Interviewer: The target is a head-to-tail stopper from an unclassified Caudoviricetes phage, possibly just one domain of it, and the binder is a nanobody.

Target sequence: MNVKTKTSKRSEHIEAVRDVRSFDGGTVWADTYPNGLRVTLGDLPPQWSKELSVVDGPLYVVFSYRTPIAWRTHDRIVIPPVKYSATTTRHQNIVKEAWSL

Starting nanobody: QVQLVQSGGGLVQAGGSLRLSCAASVRLSSLKSIGWYRQAPGKQRELVADIFRSGDIDYADSGKGRFTISRDNAKNTVYLQMNRLKPEDTAVYYCHAILRGEEPSEAWGQGTQVTVSS

Predicted complex (target, then binder):
């Protein structure tokens, strides 16, 4: 099977997450928030939404649609073990692969 | 500050249709996403539909197949067409946007009542 010379979207997203870089992949995307995140948090369950909302400092967040599916603080990585749609599971797997989890 | 001005809504009989509009004070391309939430009395606010800058759309299950989100970039306006309305669709509907940038922010519309009678 011939492999195209262009990098796949999935591979590009993995690299961006690995390097903790902001990116806009359509329905999967990530951004950095120097002072935490205070927006409406999609389908994130309340216990995780509360945990995220109280972070007071630099934060890197990966989103599937509007849902924060993973985040990185100065001292830890959080990937809530929440099951969503098949598409969001694929996005969660990008993060797990990027961070060797 | 991004302002979201809603129009549409009102009272309609079950089986009817309504179209909600939301005009943004900025180009839609400057938003990460724009869409609709709703809140019925005594219930938590829930997503209805969302359209991303890329054009990708996310529909909540409750309105899937009956509701259509669309946008008119020239008018900086997003629409929610709601067909085959049910009494369970009765709620205050809010336009919501996530802004692009290093410091995230969101904007909410003023809310519009949708009432579906039996």

How does the starting design sit?

Designer: All the structures and binding outcomes here are computer predictions, with nothing measured. Numbering runs straight along each chain, without an antibody scheme.

The target's Arg66 is a hub: it forms a salt bridge with the binder's Asp50 and hydrogen bonds with the binder's Ser33, Tyr37 and His96. In CDR1, Lys32 lies against the target's Trp29 and pairs with its Asp24, as does Arg53 of CDR2. Also in CDR2, Phe52 and Asp58 rest on the target's Tyr65, and Asp56 on its Thr27. From CDR3, Ile98 touches the target's Trp29 and Arg66, Glu103 hydrogen-bonds to its Asn35, and Glu106 meets its Val39.

Interviewer: Is the K32I/E102G variant predicted to gain or lose affinity?

Designer: Predicted to gain, and it becomes the parent sequence, the best so far, on which new edits are made. The binder's Lys32 gives up its salt bridge to the target's Asp24 and a hydrogen bond to the Gly26 backbone, while isoleucine lies against Asp24 and Trp29. In CDR3, Glu102 only grazes the target's Tyr33 and Pro34, and glycine makes no lasting contact. The pose shifts, bringing the binder's Phe52 onto the target's Thr27 and loosening Asp50's packing on the target's Arg66. A hydrophobic neighbour may suit the tryptophan, but neither edit can take the credit alone.

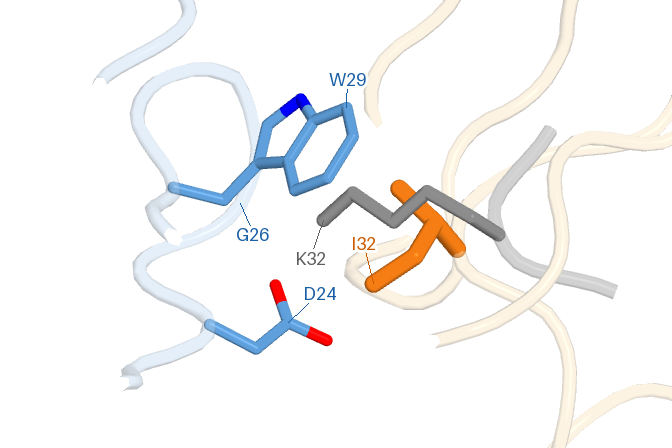
K32I beside the target's Asp24, Gly26 and Trp29, with the old side chain gray, the new one orange and target residues blue. Only one of the repeated predictions is pictured each time, with dashes for its possible hydrogen bonds; some don't hold up in repeat predictions, and the text doesn't count them.

Interviewer: Quick check on S54H: gain, loss or wash?

Designer: A predicted wash, so the parent sequence stays. Ser54 in CDR2 just brushes the target's Gly26, whereas histidine packs on Gly26 and Asp24 and hydrogen-bonds to the latter. The binder's Asp50 regains its packing, but Phe52 leaves the target's Thr27, and two salt bridges go: binder Asp58 to target Arg66, and binder Arg100 to target Asp24. The gains and losses may cancel.

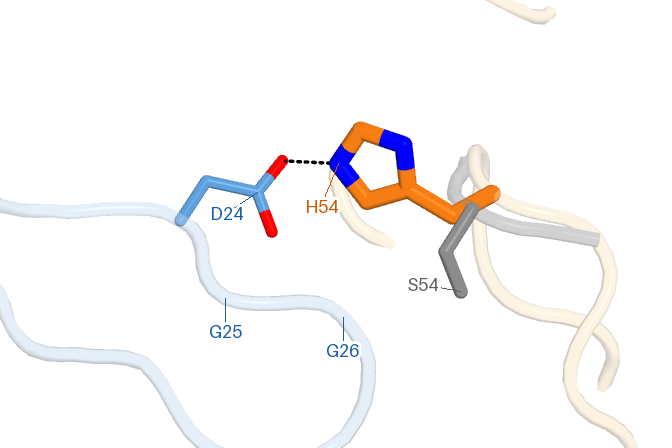
S54H with the target's Asp24, Gly25 and Gly26.

Interviewer: Does I98G hurt binding?

Designer: Yes, it is predicted to hurt badly. Ile98 in CDR3 sits against the target's Trp29, and with glycine no reliable bound arrangement emerges. Removing the side chain probably strips hydrophobic cover from that ring, and may also make the loop floppier.

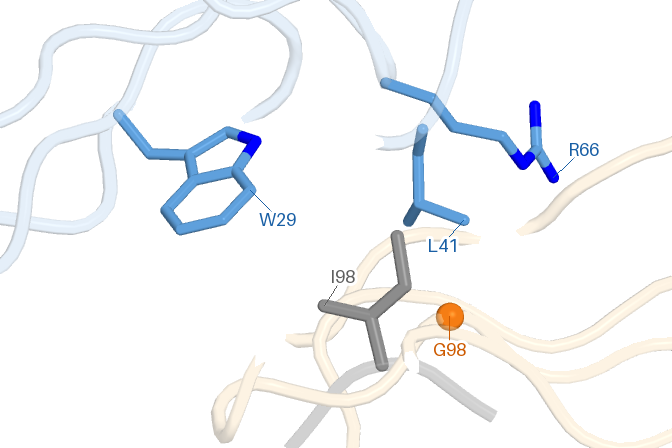
I98G with the target's Trp29, Leu41 and Arg66.

Interviewer: Is E103Q predicted to gain or lose affinity?

Designer: Neither; predicted affinity holds about level, and the edit isn't kept. In the parent sequence, Glu103 in CDR3 lies against the target's Arg38 and forms a salt bridge with it. Glutamine, similar in shape but neutral, holds no steady contact. That charge pair seems to contribute little, as is common where water competes.

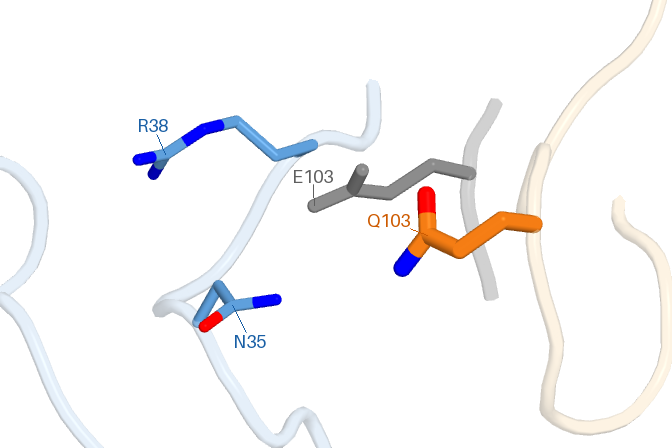
E103Q with the target's Asn35 and Arg38.

Interviewer: And D58F: gain, loss or wash?

Designer: A wash in the predictions, so it is left behind. Asp58 in CDR2 touches the target's Tyr65 and pairs with its Arg66, and phenylalanine keeps neither contact. The binder's Arg100 also loses its bridge to the target's Asp24, but Ser33 and His96 pick up hydrogen bonds to the target's Arg66, which may compensate.

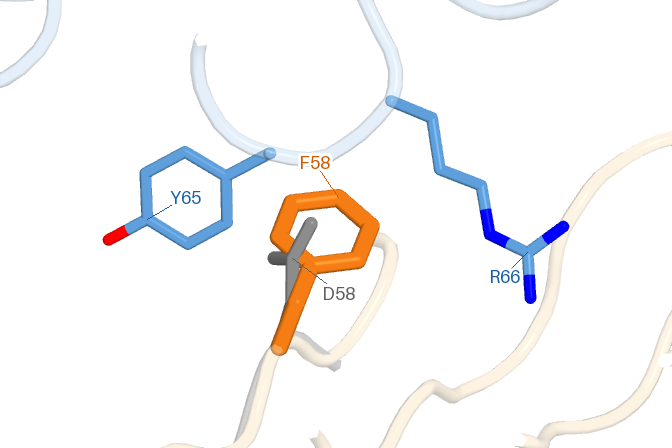
D58F with the target's Tyr65 and Arg66.

Interviewer: Does I34V hurt binding?

Designer: No, it is predicted to help, and it joins the parent sequence. Neither isoleucine nor valine at this CDR1 position makes steady contact with the target, and the only change at the interface is that the binder's Asp58 loses its salt bridge to the target's Arg66. The contacts don't explain the gain. Perhaps the smaller side chain lets the loop settle differently.

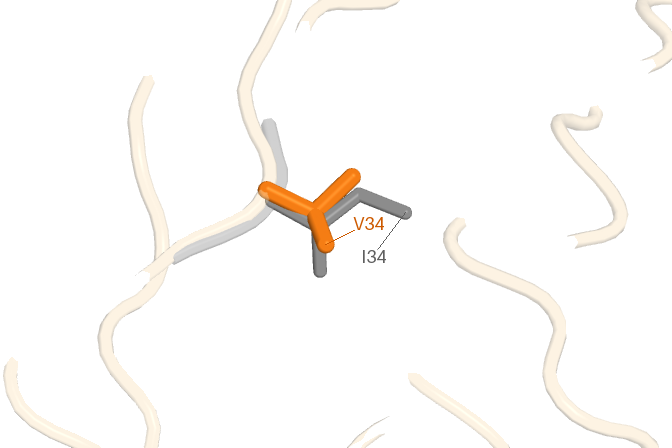
I34V, with no target residue close enough to be drawn.

Interviewer: Would F52R be expected to gain or lose affinity?

Designer: It is expected to lose a great deal. Phe52 in CDR2 packs against the target's Thr27 and Tyr65, and the arginine variant has no convincing docked position. A flat, nonpolar ring gives way to a flexible, charged chain, which probably fits poorly and may be repelled by the target's nearby Arg66.

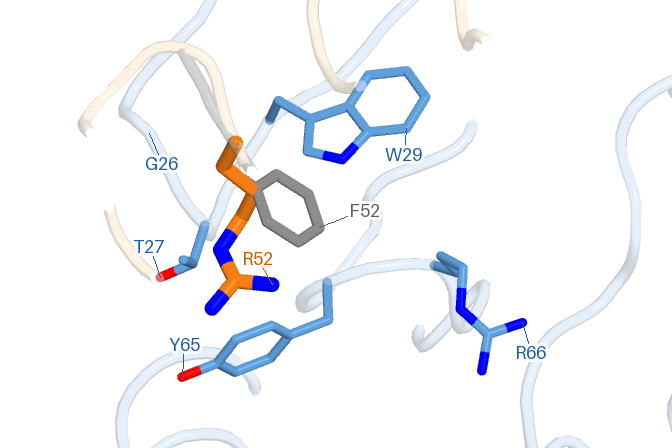
F52R laid onto the earlier design's pose, with the target's Gly26, Thr27, Trp29, Tyr65 and Arg66.

Interviewer: What about E103R: gain, loss or wash?

Designer: A predicted loss. The binder's Glu103 now hydrogen-bonds to the target's Asn35 as well as pairing with its Arg38, and arginine does neither. Since glutamine is tolerated here, the missing salt bridge is unlikely to be the whole cause. Placing a positive charge near the target's Arg38 is a more plausible problem.

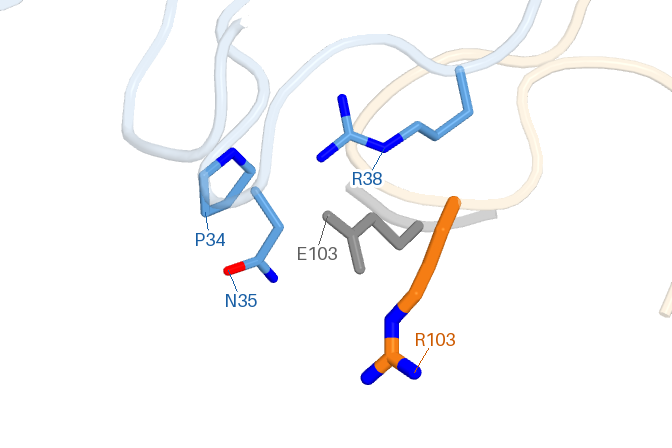
E103R with the target's Pro34, Asn35 and Arg38.

Interviewer: Does D58L/R100K hurt binding?

Designer: Yes, severely, according to the prediction. In the parent sequence, Asp58 rests on the target's Tyr65, while Arg100 in CDR3 only skims its Asp24 and Asp31. With leucine and lysine, the nanobody can't be placed with confidence. Those modest contacts don't account for so large a drop, and although position 58 tolerates phenylalanine, that doesn't tell us which edit is responsible.

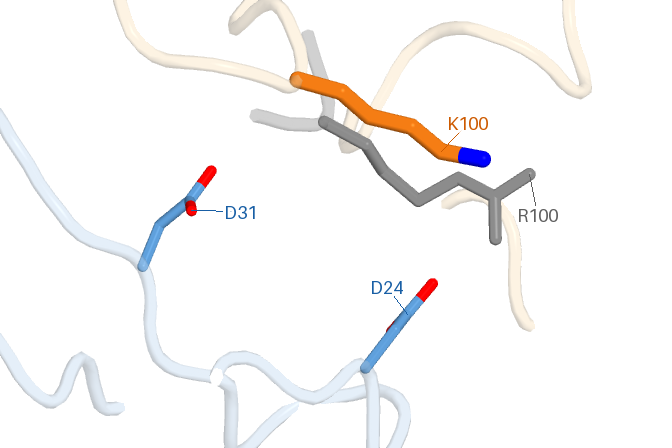
R100K with the target's Asp24 and Asp31.

Interviewer: Is S54F predicted to gain or lose affinity?

Designer: Predicted to gain a great deal, and it enters the parent sequence. Where the binder's serine hardly reaches the target's Gly26, phenylalanine lies against its Lys6 and Asp24. Next door, the binder's Arg53 gains packing on the target's Lys4. Lysine has a long hydrocarbon stem that can make a good seat for a ring. Histidine, on an earlier parent sequence, made no contact with Lys6 and brought no gain, so the larger, more hydrophobic ring may be what counts.

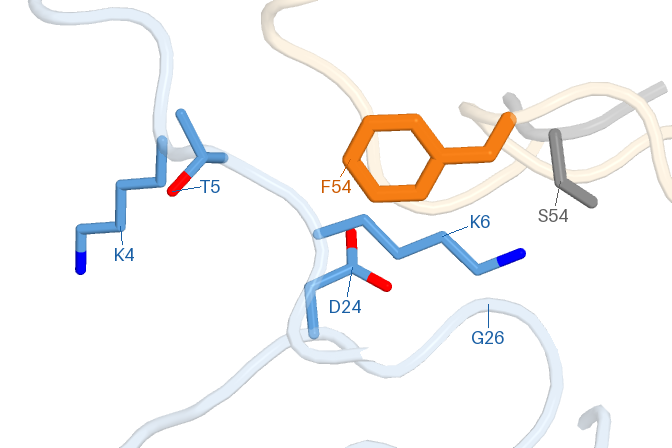
S54F with the target's Lys4, Thr5, Lys6, Asp24 and Gly26.

Interviewer: Quick check on S30D: gain, loss or wash?

Designer: A computed wash, and it isn't adopted. Neither serine nor aspartate at this CDR1 position engages the target steadily, so the new charge probably faces solvent. The binder's Glu103 loses its hydrogen bond to the target's Asn35 at no apparent cost.

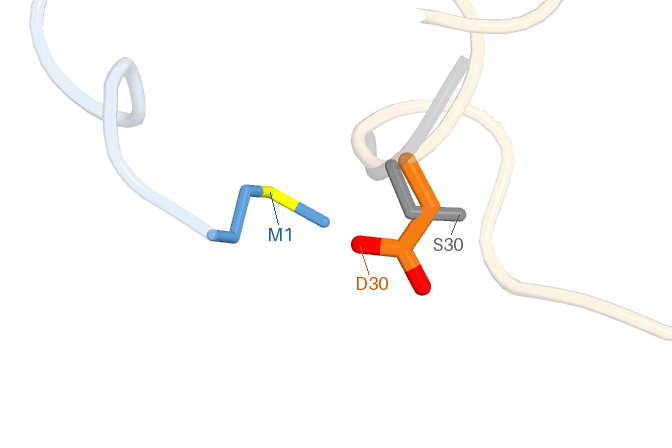
S30D with the target's Met1.

Interviewer: Does F52I hurt binding?

Designer: Yes, the predicted damage is large. The binder's Phe52 packs on the target's Tyr65, and with isoleucine no dependable complex is found. Isoleucine is hydrophobic too, so that property alone seems insufficient. The site probably needs the ring's reach and flat face.

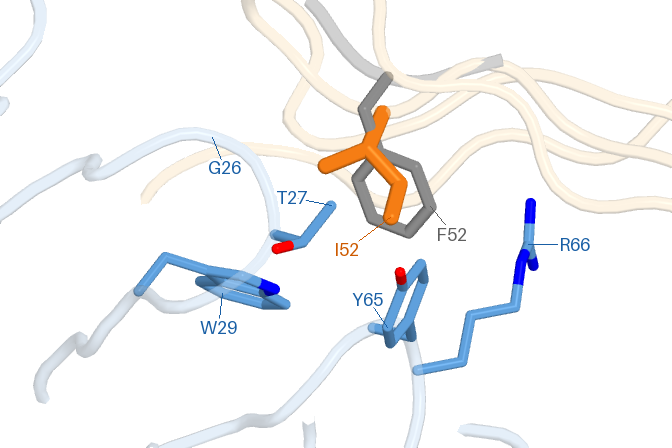
F52I laid onto the earlier design's pose, with the target's Gly26, Thr27, Trp29, Tyr65 and Arg66.

Interviewer: Is E106W expected to strengthen or weaken binding?

Designer: Expected to weaken it greatly. Glu106 in CDR3 touches the target's Val39, and tryptophan touches both Val39 and Leu37. That looks like a good hydrophobic match, so the contacts don't explain the loss. The bulky ring might strain the loop, and touching more of the target evidently needn't mean a better fit.

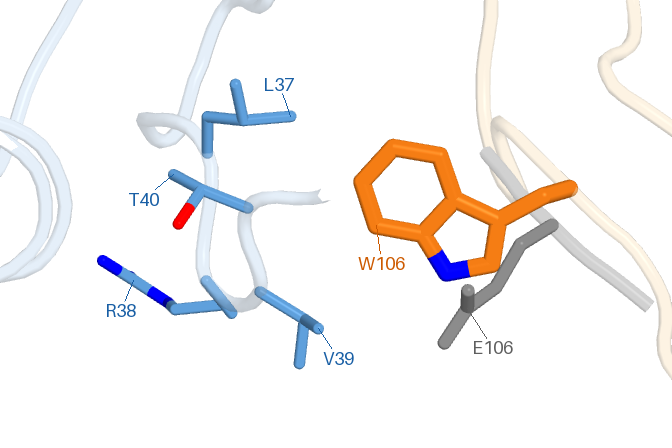
E106W with the target's Leu37, Arg38, Val39 and Thr40.

Interviewer: And E106Q: gain, loss or wash?

Designer: An expected wash, leaving the parent sequence as it is. Glutamine trades contact with the target's Val39 for its Leu41, and the binder's Glu103 lets go of the target's Asn35. The charge at 106 appears dispensable, which points to size or shape as the trouble with tryptophan.

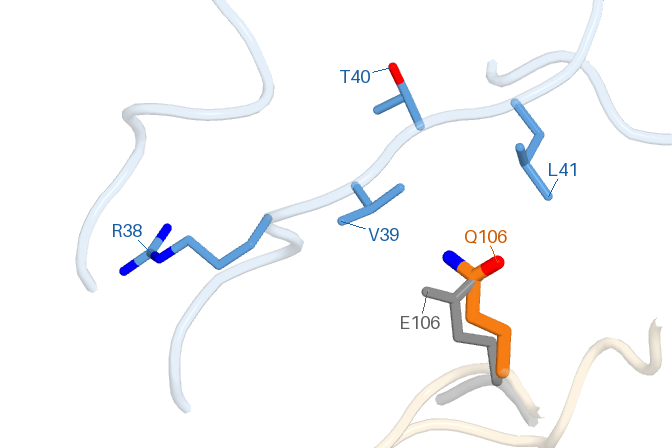
E106Q with the target's Arg38, Val39, Thr40 and Leu41.

Interviewer: Does S30T hurt binding?

Designer: No, predicted binding is essentially unchanged, and serine stays. Threonine adds a methyl group but, like serine, has no lasting contact with the target. As with aspartate, this fits a binder position outside the working interface.

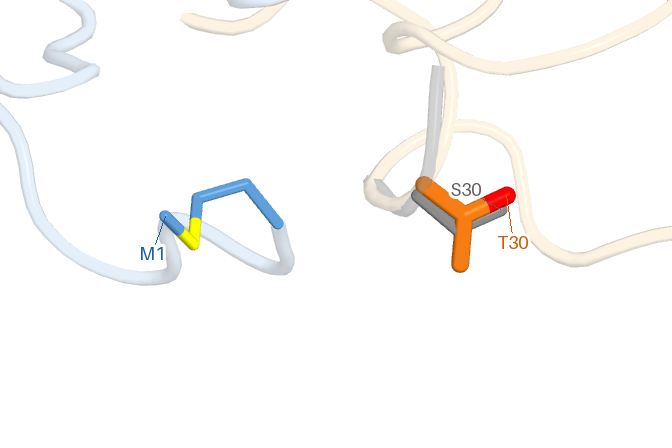
S30T with the target's Met1.

Interviewer: Is D56L predicted to gain or lose affinity?

Designer: Predicted to lose heavily. Asp56 in CDR2 sits against the target's Thr27, and the leucine variant has no trustworthy bound pose. That contact alone doesn't explain so much. Aspartate may support the CDR2 turn, or its charge may suit a surface bearing the target's Lys6 and Arg66.

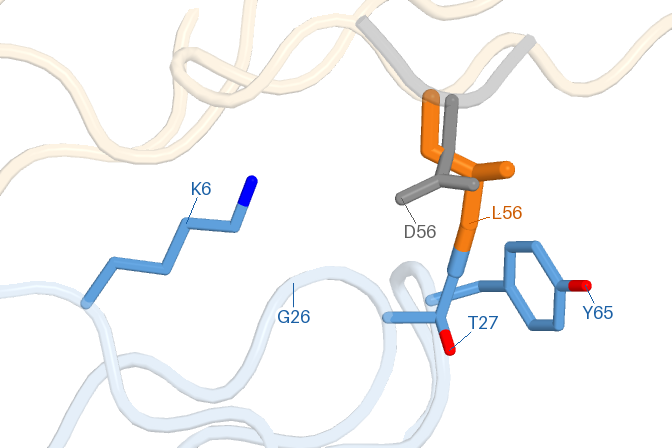
D56L with the target's Lys6, Gly26, Thr27 and Tyr65.

Interviewer: Then F52E: gain, loss or wash?

Designer: A large predicted loss. Glutamate removes the binder's ring from the target's Tyr65, and the docking becomes uncertain. With positive, negative and aliphatic replacements all faring badly, losing the aromatic ring is the simplest shared explanation.

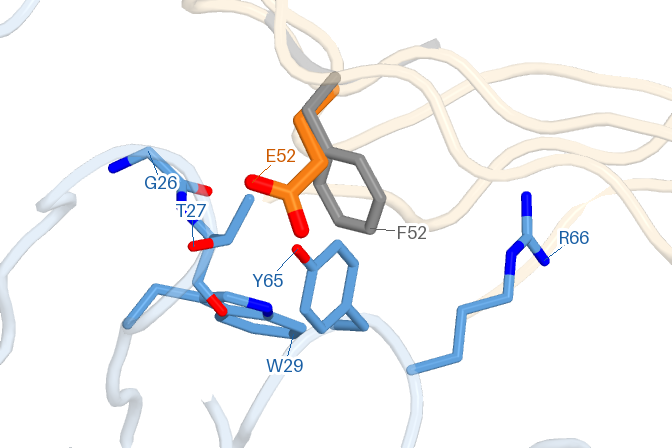
F52E laid onto the earlier design's pose, with the target's Gly26, Thr27, Trp29, Tyr65 and Arg66.

Interviewer: Which design comes out best overall?

Designer: The one carrying K32I/I34V/S54F/E102G. It is predicted to bind far better than the start, with a confidently modelled interface.

Its sequence: QVQLVQSGGGLVQAGGSLRLSCAASVRLSSLISVGWYRQAPGKQRELVADIFRFGDIDYADSGKGRFTISRDNAKNTVYLQMNRLKPEDTAVYYCHAILRGGEPSEAWGQGTQVTVSS

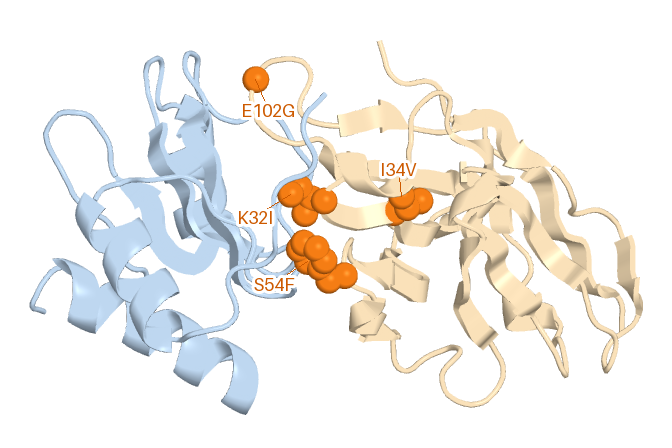
The whole final complex, with the target pale blue, the binder pale orange and the side chains that differ from the start as orange spheres.

Interviewer: So what does this target want from a binder?

Designer: The predictions favor well-shaped nonpolar contacts around a polar hub. They favor phenylalanine at binder position 52 against the target's Tyr65, another at 54 against its Lys6 and Asp24, and Ile98 against its Trp29 and Arg66. Ile32 also covers the target's Trp29, though its benefit can't be separated from Gly102's, and Val34 seems to help indirectly. The binder's Asp56 is worth keeping beside the target's Thr27.

In the best model, the binder's Ser33, Tyr37, Leu47, Asp50 and His96 surround the target's Arg66, Arg53 grips the target's Lys4 and Asp24, and the Gly101 backbone hydrogen-bonds to the target's Asp31. No variant edits those binder positions, so their importance is inferred from structure alone.

There is latitude at binder position 30, and glutamine is tolerated at 103 and 106. The predictions argue against losing the ring at 52, stripping the side chain from 98, or placing leucine at 56, arginine at 103 or tryptophan at 106, and against combining D58L with R100K.